# Mutating a nanobody against a PaaI family thioesterase

The target is a PaaI family thioesterase from Burkholderiales: MSDERLAQYQRIFRAAPFVADLGAELTEVGAGLCHSRLRIEPRHLQHSGVVHAGVITTLADHSAGGAAQTLVPEGHMTVTAELKLSLLRGAKGQVLRCEARVIKPGRQLMFTEADVFCDADGASQLVARLSATMAVVKI

The starting nanobody, numbered sequentially along its chain, is: QVQLQESGGGLVQAGGSLRLSCAASGNSISNEAMGWYRQAPGKEREFVAAISYKDLTDYADSVKGRFTISRDNAKNTVYLQMNSLKPEDTAVYYCASLGYDYWGQGTQVTVSS

Predicted complex (target, then binder):
């Protein structure tokens, strides 16, 4: 993918004000695929010093929706109907990365999964896993 | 609804190339995602390549760099250019609509040593 095309999808990814305010960035997009990252800052932390579950949820949900959005027909969008996030480890480090993919595409529903990794001091650990159902709606 | 018909399969020597076509009829596919899948004897059907209506693509790792999916909306057709073919690429290749779960009848590709 050219840098120009990635920048176009980056603007779409960050068009949601909450996502932009959080600092999430698109890193890769493909047919049924959306990868992203977020640089961890103090405002993302809960009292214990690990990343708040809400931050991880937003990154994973938005990335899964982005993956589904690549497969919808023209004039349609996706909205999250249901999500489940399993928090596997406390996230403490420098960067969150999310890898989201459509598992099953469909005309009315798309089933997605996303893995969230935390990068710390050159090591990467899986910290969360999301599954989500996206509803396909006409604009 | 949409009917899909694959063509362009055949017998080819290892290292050779083939171009598969998937002609759609009944409705336009220009605003829909499309994909190629394959099934070798005794194996499960596996993903090969996908293209969104905005021409975003994705490929299975085993074919990345060798295969190219494309579309020609004027001809209501999706293509799979297969280069540097290997015997392990031998399979029936299916075209499918990712948004509608419609499948073609398949076309045989056989790559001989």
């Amino acid at each position: 993918m050219s840098d120009e095309r990635l920048a176009q999808y980056q603007r779409i990814f960050r068009a949601a004000p909450f996502v932009a305010d959080l600092g999430a960035e698109l890193t890769e997009v493909g047919a049924g695929l959306c990868h992203s990252r977020l640089r961890i800052e103090p405002r993302h932390l809960q009292h214990s010093g690990v990343v708040h579950a809400g931050v991880i949820t937003t990154l994973a949900d938005h990335s899964a929706g982005g993956a589904a959005q690549t497969l919808v027909p023209e004039g349609h969008m996706t909205v999250t109907a249901e999500l489940k996030l399993s928090l596997l480890r406390g996230a403490k480090g420098q960067v969150l990365r999310c890898e989201a993919r459509v598992i099953k595409p469909g005309r009315q529903l798309m089933f997605t999964e996303a893995d969230v990794f935390c990068d710390a001091d050159g090591a990467s650990q899986l910290v969360a896993r999301l599954s989500a159902t996206m509803a396909v709606v006409k604009i | 609804q949409v009917q899909l018909q694959e063509s362009g399969g055949g017998l080819v020597q290892a290292g050779g190339s083939l171009r598969l076509s998937c002609a759609a009829s009944g409705n336009s596919i220009s605003n829909e995602a499309m994909g190629w899948y394959r099934q070798a004897p005794g194996k499960e059907r596996e993903f090969v390549a996908a293209i969104s209506y905005k021409d975003l693509t994705d490929y299975a790792d085993s074919v990345k760099g060798r295969f190219t999916i494309s579309r020609d909306n004027a001809k209501n057709t999706v293509y799979l250019q297969m280069n540097s073919l290997k015997p392990e690429d031998t399979a029936v290749y299916y075209c499918a609509s990712l948004g509608y779960d419609y499948w073609g009848q398949g076309t045989q590709v056989t790559v001989s040593s």

Every binding outcome here is computed from predicted structures, and neither the structures nor the outcomes have been measured.

## A33F/D55N/L56Y

Does A33F/D55N/L56Y make this nanobody a better binder? No, it is predicted to be far worse than the starting design, our first reference.

In the reference, binder A33 rests on target L71, D55 grazes target R5, and L56 nestles among target Y9, V29, G30 and T70. The variant cannot be placed reliably. Its new aromatic rings may be too bulky for these sites.

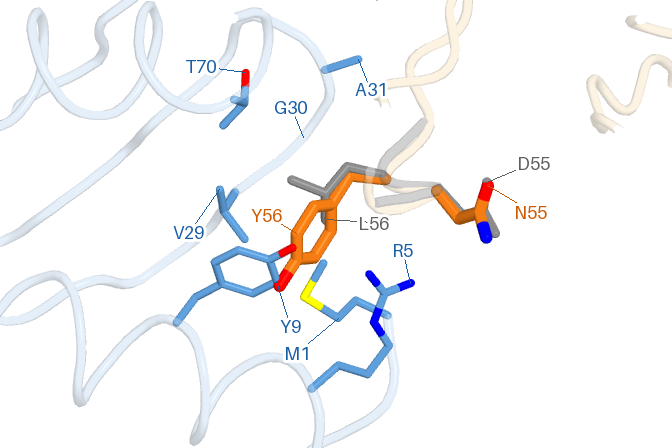
L56Y and D55N, overlaid on the earlier pose near target R5, Y9, V29 and T70, with old side chains gray, new ones orange and target residues blue. Dashes in these pictures mark polar contacts in a single prediction; only those that persist from model to model count as bonds in the text.

## N31P/D58E

How would N31P/D58E change engagement with the target? It weakens predicted engagement.

In CDR1, binder N31 makes a backbone hydrogen bond with target E74, which proline, rigid and lacking an amide hydrogen, loses. In CDR2, the longer E58 gives up a salt bridge with target R101 and sits near the like-charged target E28. A new salt bridge from binder D101 to target K104 apparently cannot compensate.

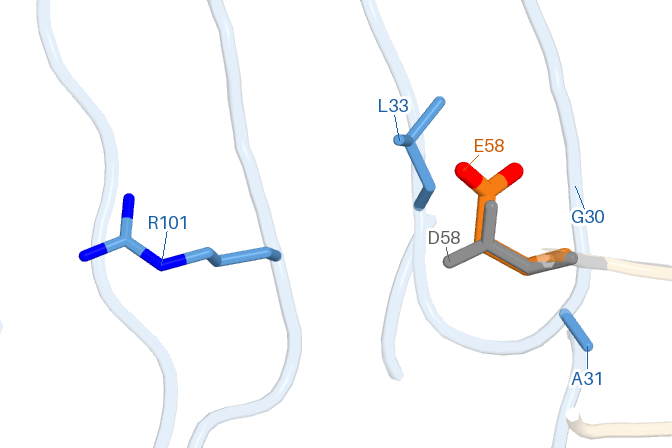
D58E beside target A31, L33 and R101.

## K54T/L98I

Following K54T/L98I, how does the variant compare with the reference? It is predicted to bind better, and becomes the new reference.

Binder T54 keeps the backbone hydrogen bond to target R5 and adds a hydrogen bond to target Y9. In CDR3, I98 holds on to target P105 and also reaches L71, perhaps because isoleucine branches closer to the backbone. Either gain could explain the improvement.

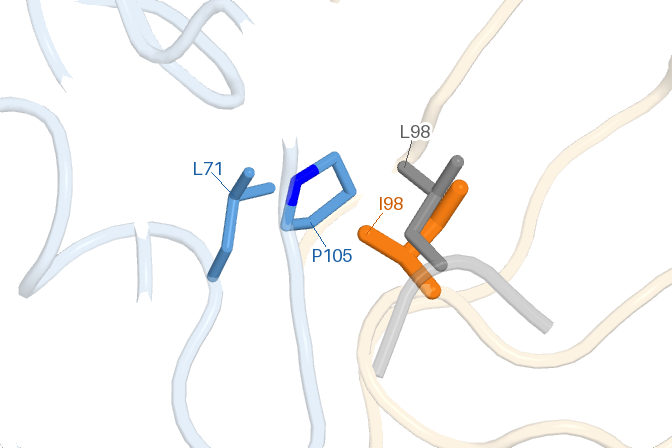
L98I with target L71 and P105.

## I51N/S52G/Y53L

Is the nanobody a better binder with I51N/S52G/Y53L? No, the prediction is far worse.

Binder I51 and S52 only brush the target, but Y53 lies against target P73 and E74. No dependable pose emerges for the variant. Removing the ring could cost that packing, while asparagine and glycine might loosen CDR2.

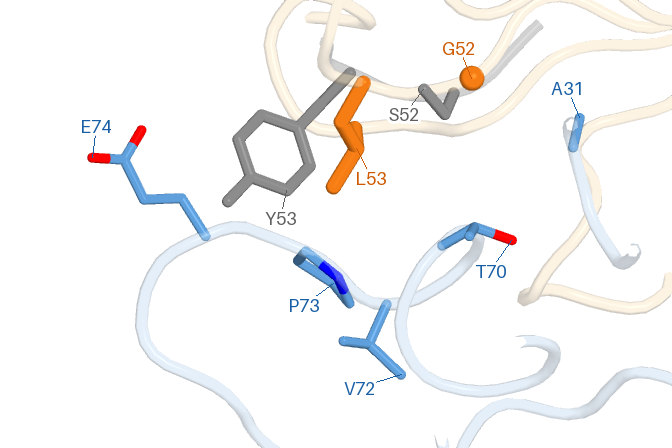
Y53L and S52G near target T70, P73 and E74.

## Y53F/L56I/G99D

What would Y53F/L56I/G99D do to engagement? It greatly weakens modelled engagement.

The variant's placement is uncertain, so contacts cannot explain the drop. Y53F removes a hydroxyl from the ring beside target P73, L56I reshapes the side chain against target Y9 and V29, and G99D adds charge near target G106. Any of these could be responsible.

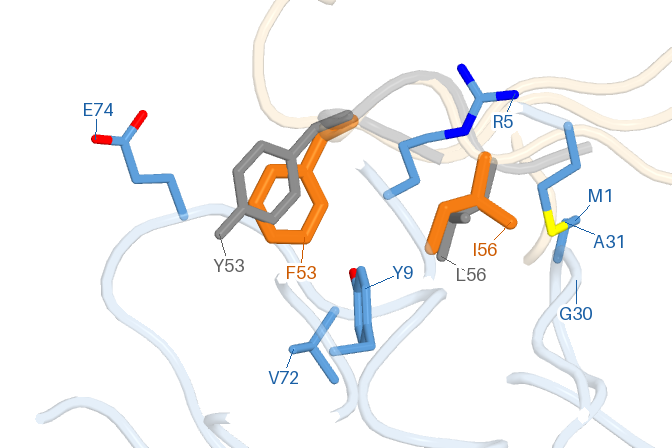
L56I and Y53F with target Y9, G30, V72 and E74.

## N31D/D58N

After N31D/D58N, how does binding compare with the reference? It is predicted to be better, and both mutations carry forward.

Binder D31 preserves the backbone bond with target E74. D58, which in this reference no longer forms its salt bridge, simply leans on target A31. N58 adds a hydrogen bond to that residue's backbone, plausibly because an amide can donate where a carboxylate cannot. Neither mutation is tested alone.

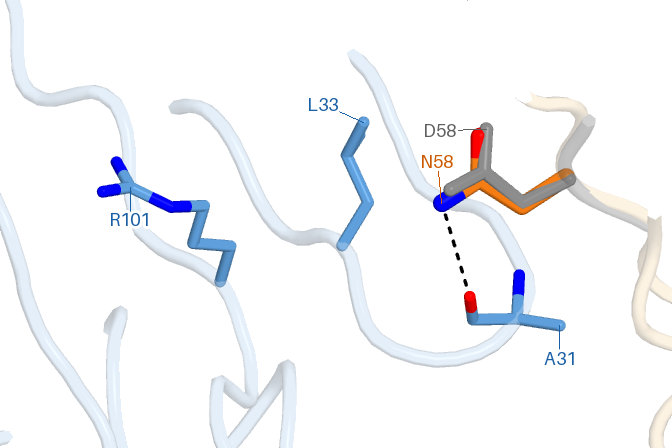
D58N beside target A31, L33 and R101.

## I51T/L56F/I98L

Does I51T/L56F/I98L improve the binder? No, computed binding is far worse.

Binder F56 spreads onto target M1 and R5, but T54 loses its hydrogen bond to target Y9. Returning to L98 gives up target L71, while T51 remains marginal to the interface. Touching more of the target does not necessarily mean fitting it better.

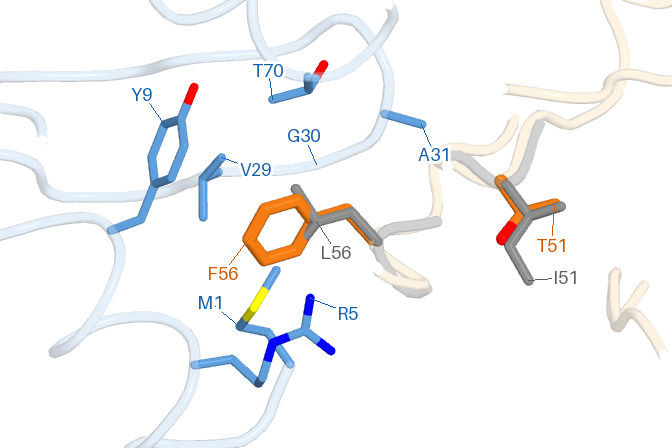
L56F and I51T with target M1, R5, Y9 and A31.

## S52Y/L56R/T57R

How would S52Y/L56R/T57R affect engagement? Predicted engagement weakens sharply.

The variant finds no convincing pose. Arginine puts a charge where binder L56 enjoys largely nonpolar packing, and tyrosine may crowd the space around S52. Binder T57 bonds to target A31 through its backbone, an interaction arginine has no obvious way to improve.

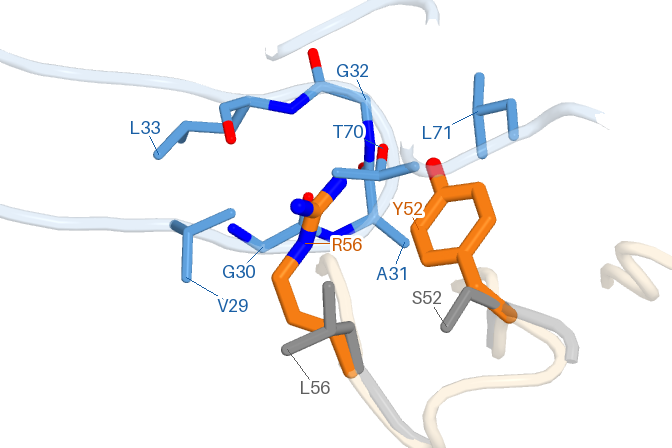
L56R and S52Y, overlaid on the earlier pose near target V29, G30, A31 and T70.

## E32S/S52E/Y53V

With E32S/S52E/Y53V, how does the nanobody compare with the reference? It is expected to bind far worse.

Binder S32 loses the salt bridge E32 makes with target R107, and V53 only skims target E74 where tyrosine covers both P73 and E74. Binder E52 gains a hydrogen bond to target Y9 and packs against A31 and T70, but binder L56 loses its own contact with T70. The losses appear to dominate.

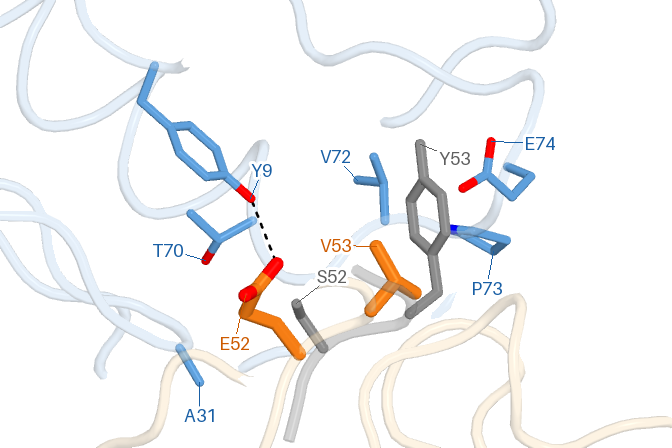
S52E and Y53V among target Y9, T70, P73 and E74.

## D31L/T54Q

Does D31L/T54Q make a better binder? No, it is predicted to make a far worse one.

The contacts do not explain this. Both binder positions retain their hydrogen bonds, L31 adds packing against target E74, and binder G99 gains a backbone bond with target R107.

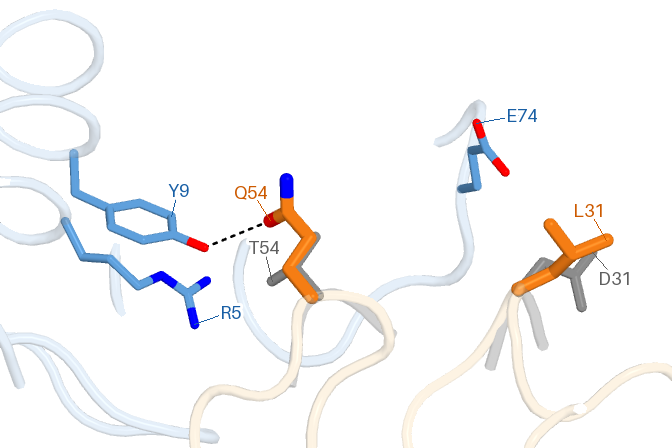
T54Q and D31L with target R5, Y9 and E74.

## D31S/E32Y/G99A

How would D31S/E32Y/G99A change engagement? It strengthens predicted engagement, making this variant the reference.

Binder S31 keeps the backbone bond with target E74 and adds another hydrogen bond to it, while removing a negative charge near that glutamate. Y32 trades the salt bridge with target R107 for packing against target P73, which binder Y100 now meets too. Aromatic rings often sit well against proline.

Binder A99 settles against target G106 and bonds to the backbone of R107. The credit cannot be divided among these mutations.

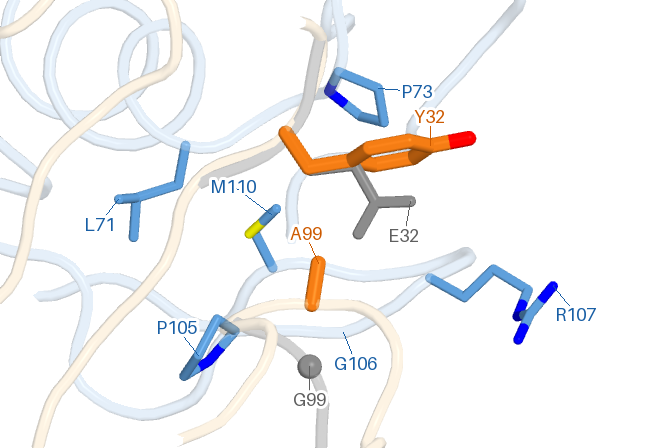
G99A and E32Y near target P73, G106 and R107.

## L56F/N58R

Following L56F/N58R, how does binding compare with the reference? It is modelled as worse.

Binder R58 reproduces the contacts of N58 with target A31 and L33. F56 picks up target R5 but leaves T70, and binder T54 again loses its bond to target Y9. That loss accompanies both phenylalanine variants, suggesting that the ring disturbs this corner.

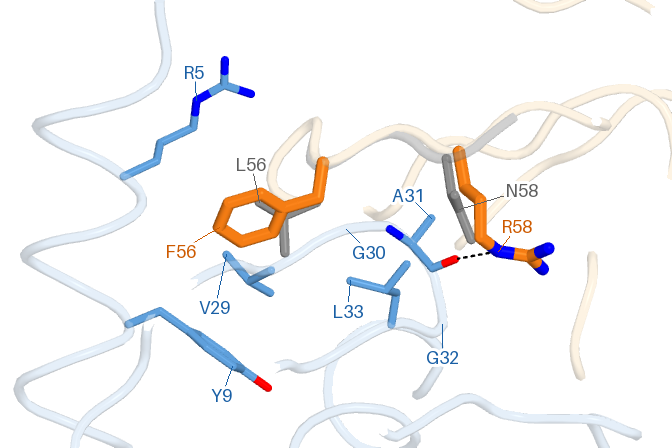
L56F and N58R with target R5, Y9, A31 and L33.

## A33M/A99Y

Is A33M/A99Y an improvement? No, predicted binding is far worse.

Binder A33 sits against target L71, and A99 against target G106. With both enlarged, the nanobody has no reliable placement. These sites may have little room beyond a methyl group, although either mutation alone could cause the trouble.

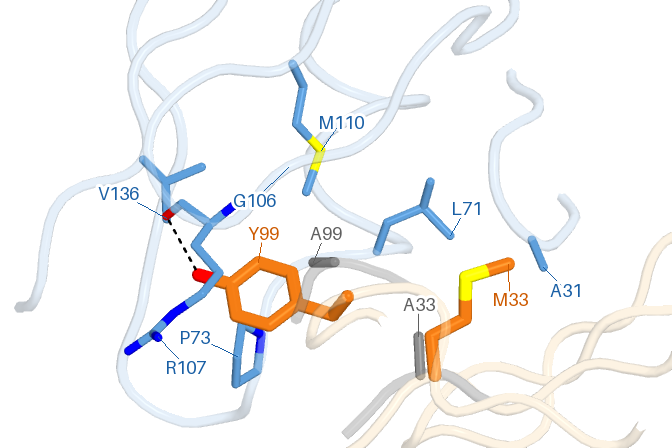
A99Y and A33M near target L71, G106, R107 and M110.

## D55W/L56K

What does D55W/L56K do to engagement? It severely weakens computed engagement.

Tryptophan adds bulk where binder D55 hardly meets target R5, and lysine brings charge into the leucine's site beside target Y9 and V29. The pose is too uncertain to read, but the result echoes the L56R variant and suggests that this patch disfavors positive charge.

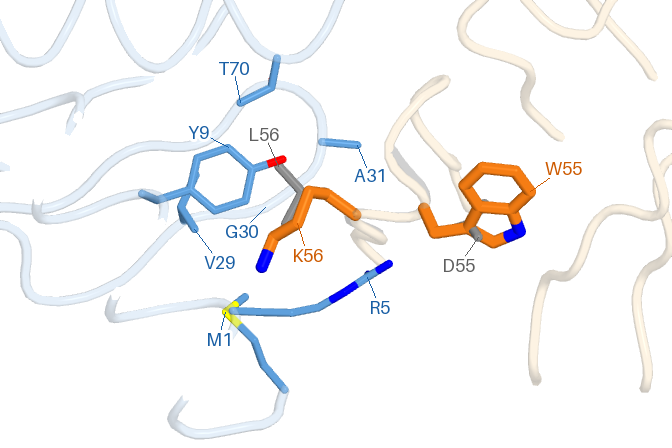
L56K and D55W with target R5, Y9, V29 and T70.

## T54F/A99D

After T54F/A99D, how does the variant stand against the reference? It is predicted to bind worse.

Binder F54 replaces the hydrogen bond to target Y9 with packing against Y9 and T70. D99 touches target R107 but forms no salt bridge and loses the backbone bond, while binder N58 slips off target L33. The added packing seems a poor exchange for those hydrogen bonds.

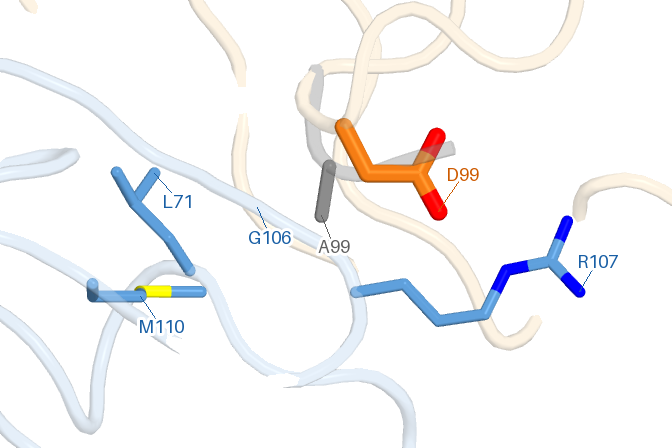
A99D beside target G106 and R107.

## L56V/T57M

Does L56V/T57M give a better binder? No, the prediction is a worse one.

The shorter binder V56 gains target M1 but no longer reaches T70. M57 keeps the backbone bond with target A31. Elsewhere, binder N58 loses target L33 and binder A99 loses target G106, hinting at a shift in how the whole nanobody sits.

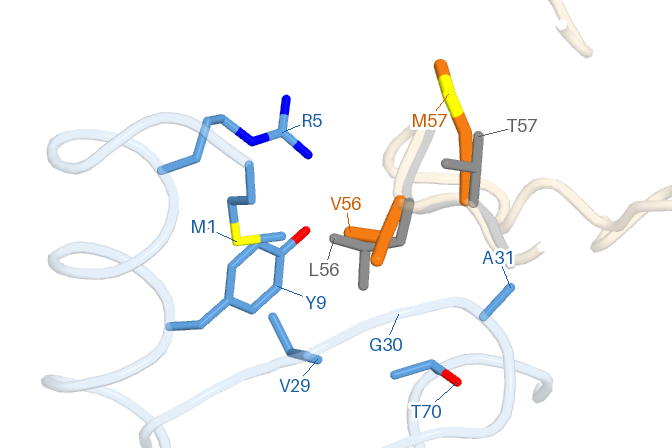
L56V and T57M among target M1, Y9, A31 and T70.

## S52N/Y53N

How would S52N/Y53N alter engagement? It weakens modelled engagement.

Binder N52 gains a hydrogen bond to the backbone of target T70, but N53 makes only glancing contact with target V72 and E74. Binder N58 also loses target L33. The missing tyrosine packing probably outweighs the new bond.

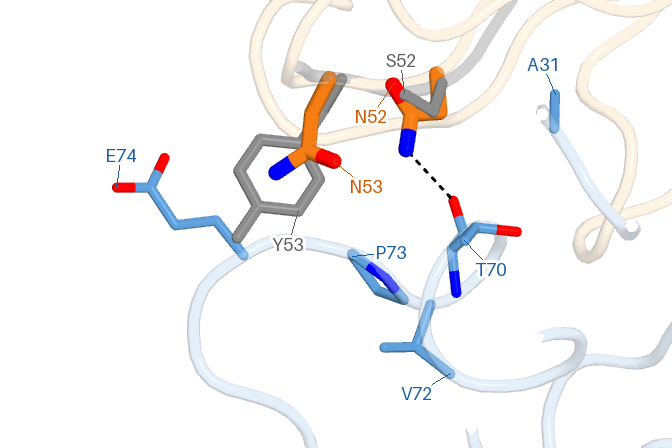
Y53N and S52N near target T70, V72, P73 and E74.

## S31N/I51F/Y53G

Following S31N/I51F/Y53G, how does the nanobody compare with the reference? It is expected to bind far worse.

Binder G53 abandons target P73 and E74, although N31 now packs there and hydrogen-bonds to the E74 backbone. F51 stays peripheral. Binder D55 gains a salt bridge with target R5 and a hydrogen bond to Y9, but T54 loses its backbone bond to target R5 and I98 loses target L71. A flexible glycine in place of the ring may let CDR2 rearrange.

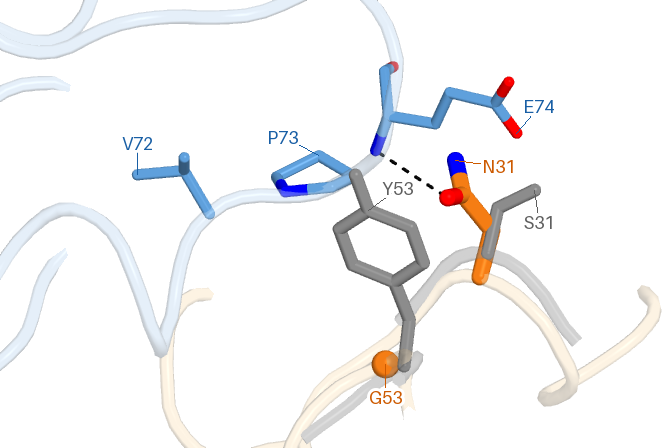
S31N and Y53G with target V72, P73 and E74.

## What this target wants

The best design is the D31S/E32Y/G99A variant, which is predicted to bind far better than the start and has a confidently modelled interface. Altogether it carries N31S/E32Y/K54T/D58N/L98I/G99A.

Its sequence is: QVQLQESGGGLVQAGGSLRLSCAASGNSISSYAMGWYRQAPGKEREFVAAISYTDLTNYADSVKGRFTISRDNAKNTVYLQMNSLKPEDTAVYYCASIAYDYWGQGTQVTVSS

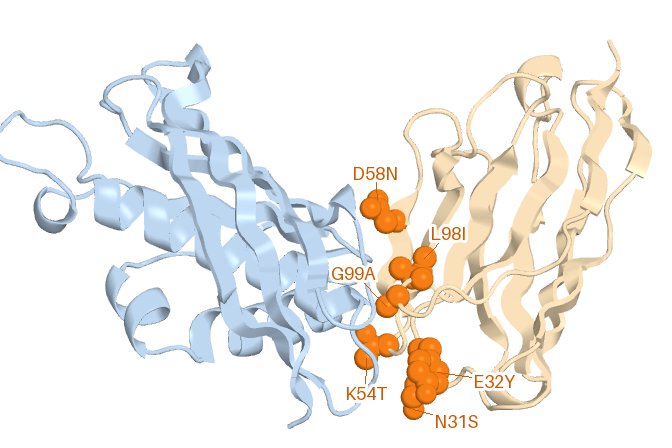
The final complex, with the target pale blue, the binder pale orange and side chains that differ from the start as orange spheres.

Because the mutations come in groups, preferences at single positions are inferences. Around target P73 and E74, the predictions favor tyrosines at binder positions 32, 53 and 100, with a small hydrogen-bonding serine at 31.

In CDR2, they favor leucine at 56, against target Y9, V29, G30 and T70. Modest polar residues flank it: T54 bonds to target R5 and Y9, while T57 and N58 bond to the backbone of target A31. Against target L71 and the P105 to R107 loop, they favor compact nonpolar side chains, namely binder A33, I98 and A99.

The predictions disfavor every variant that replaces binder Y53 or L56, even conservatively, as well as those that alter I51 or S52 or go larger than alanine at 33 or 99. Above all, they reward changes that add hydrogen bonds or snug packing while keeping Y53 and L56 in place.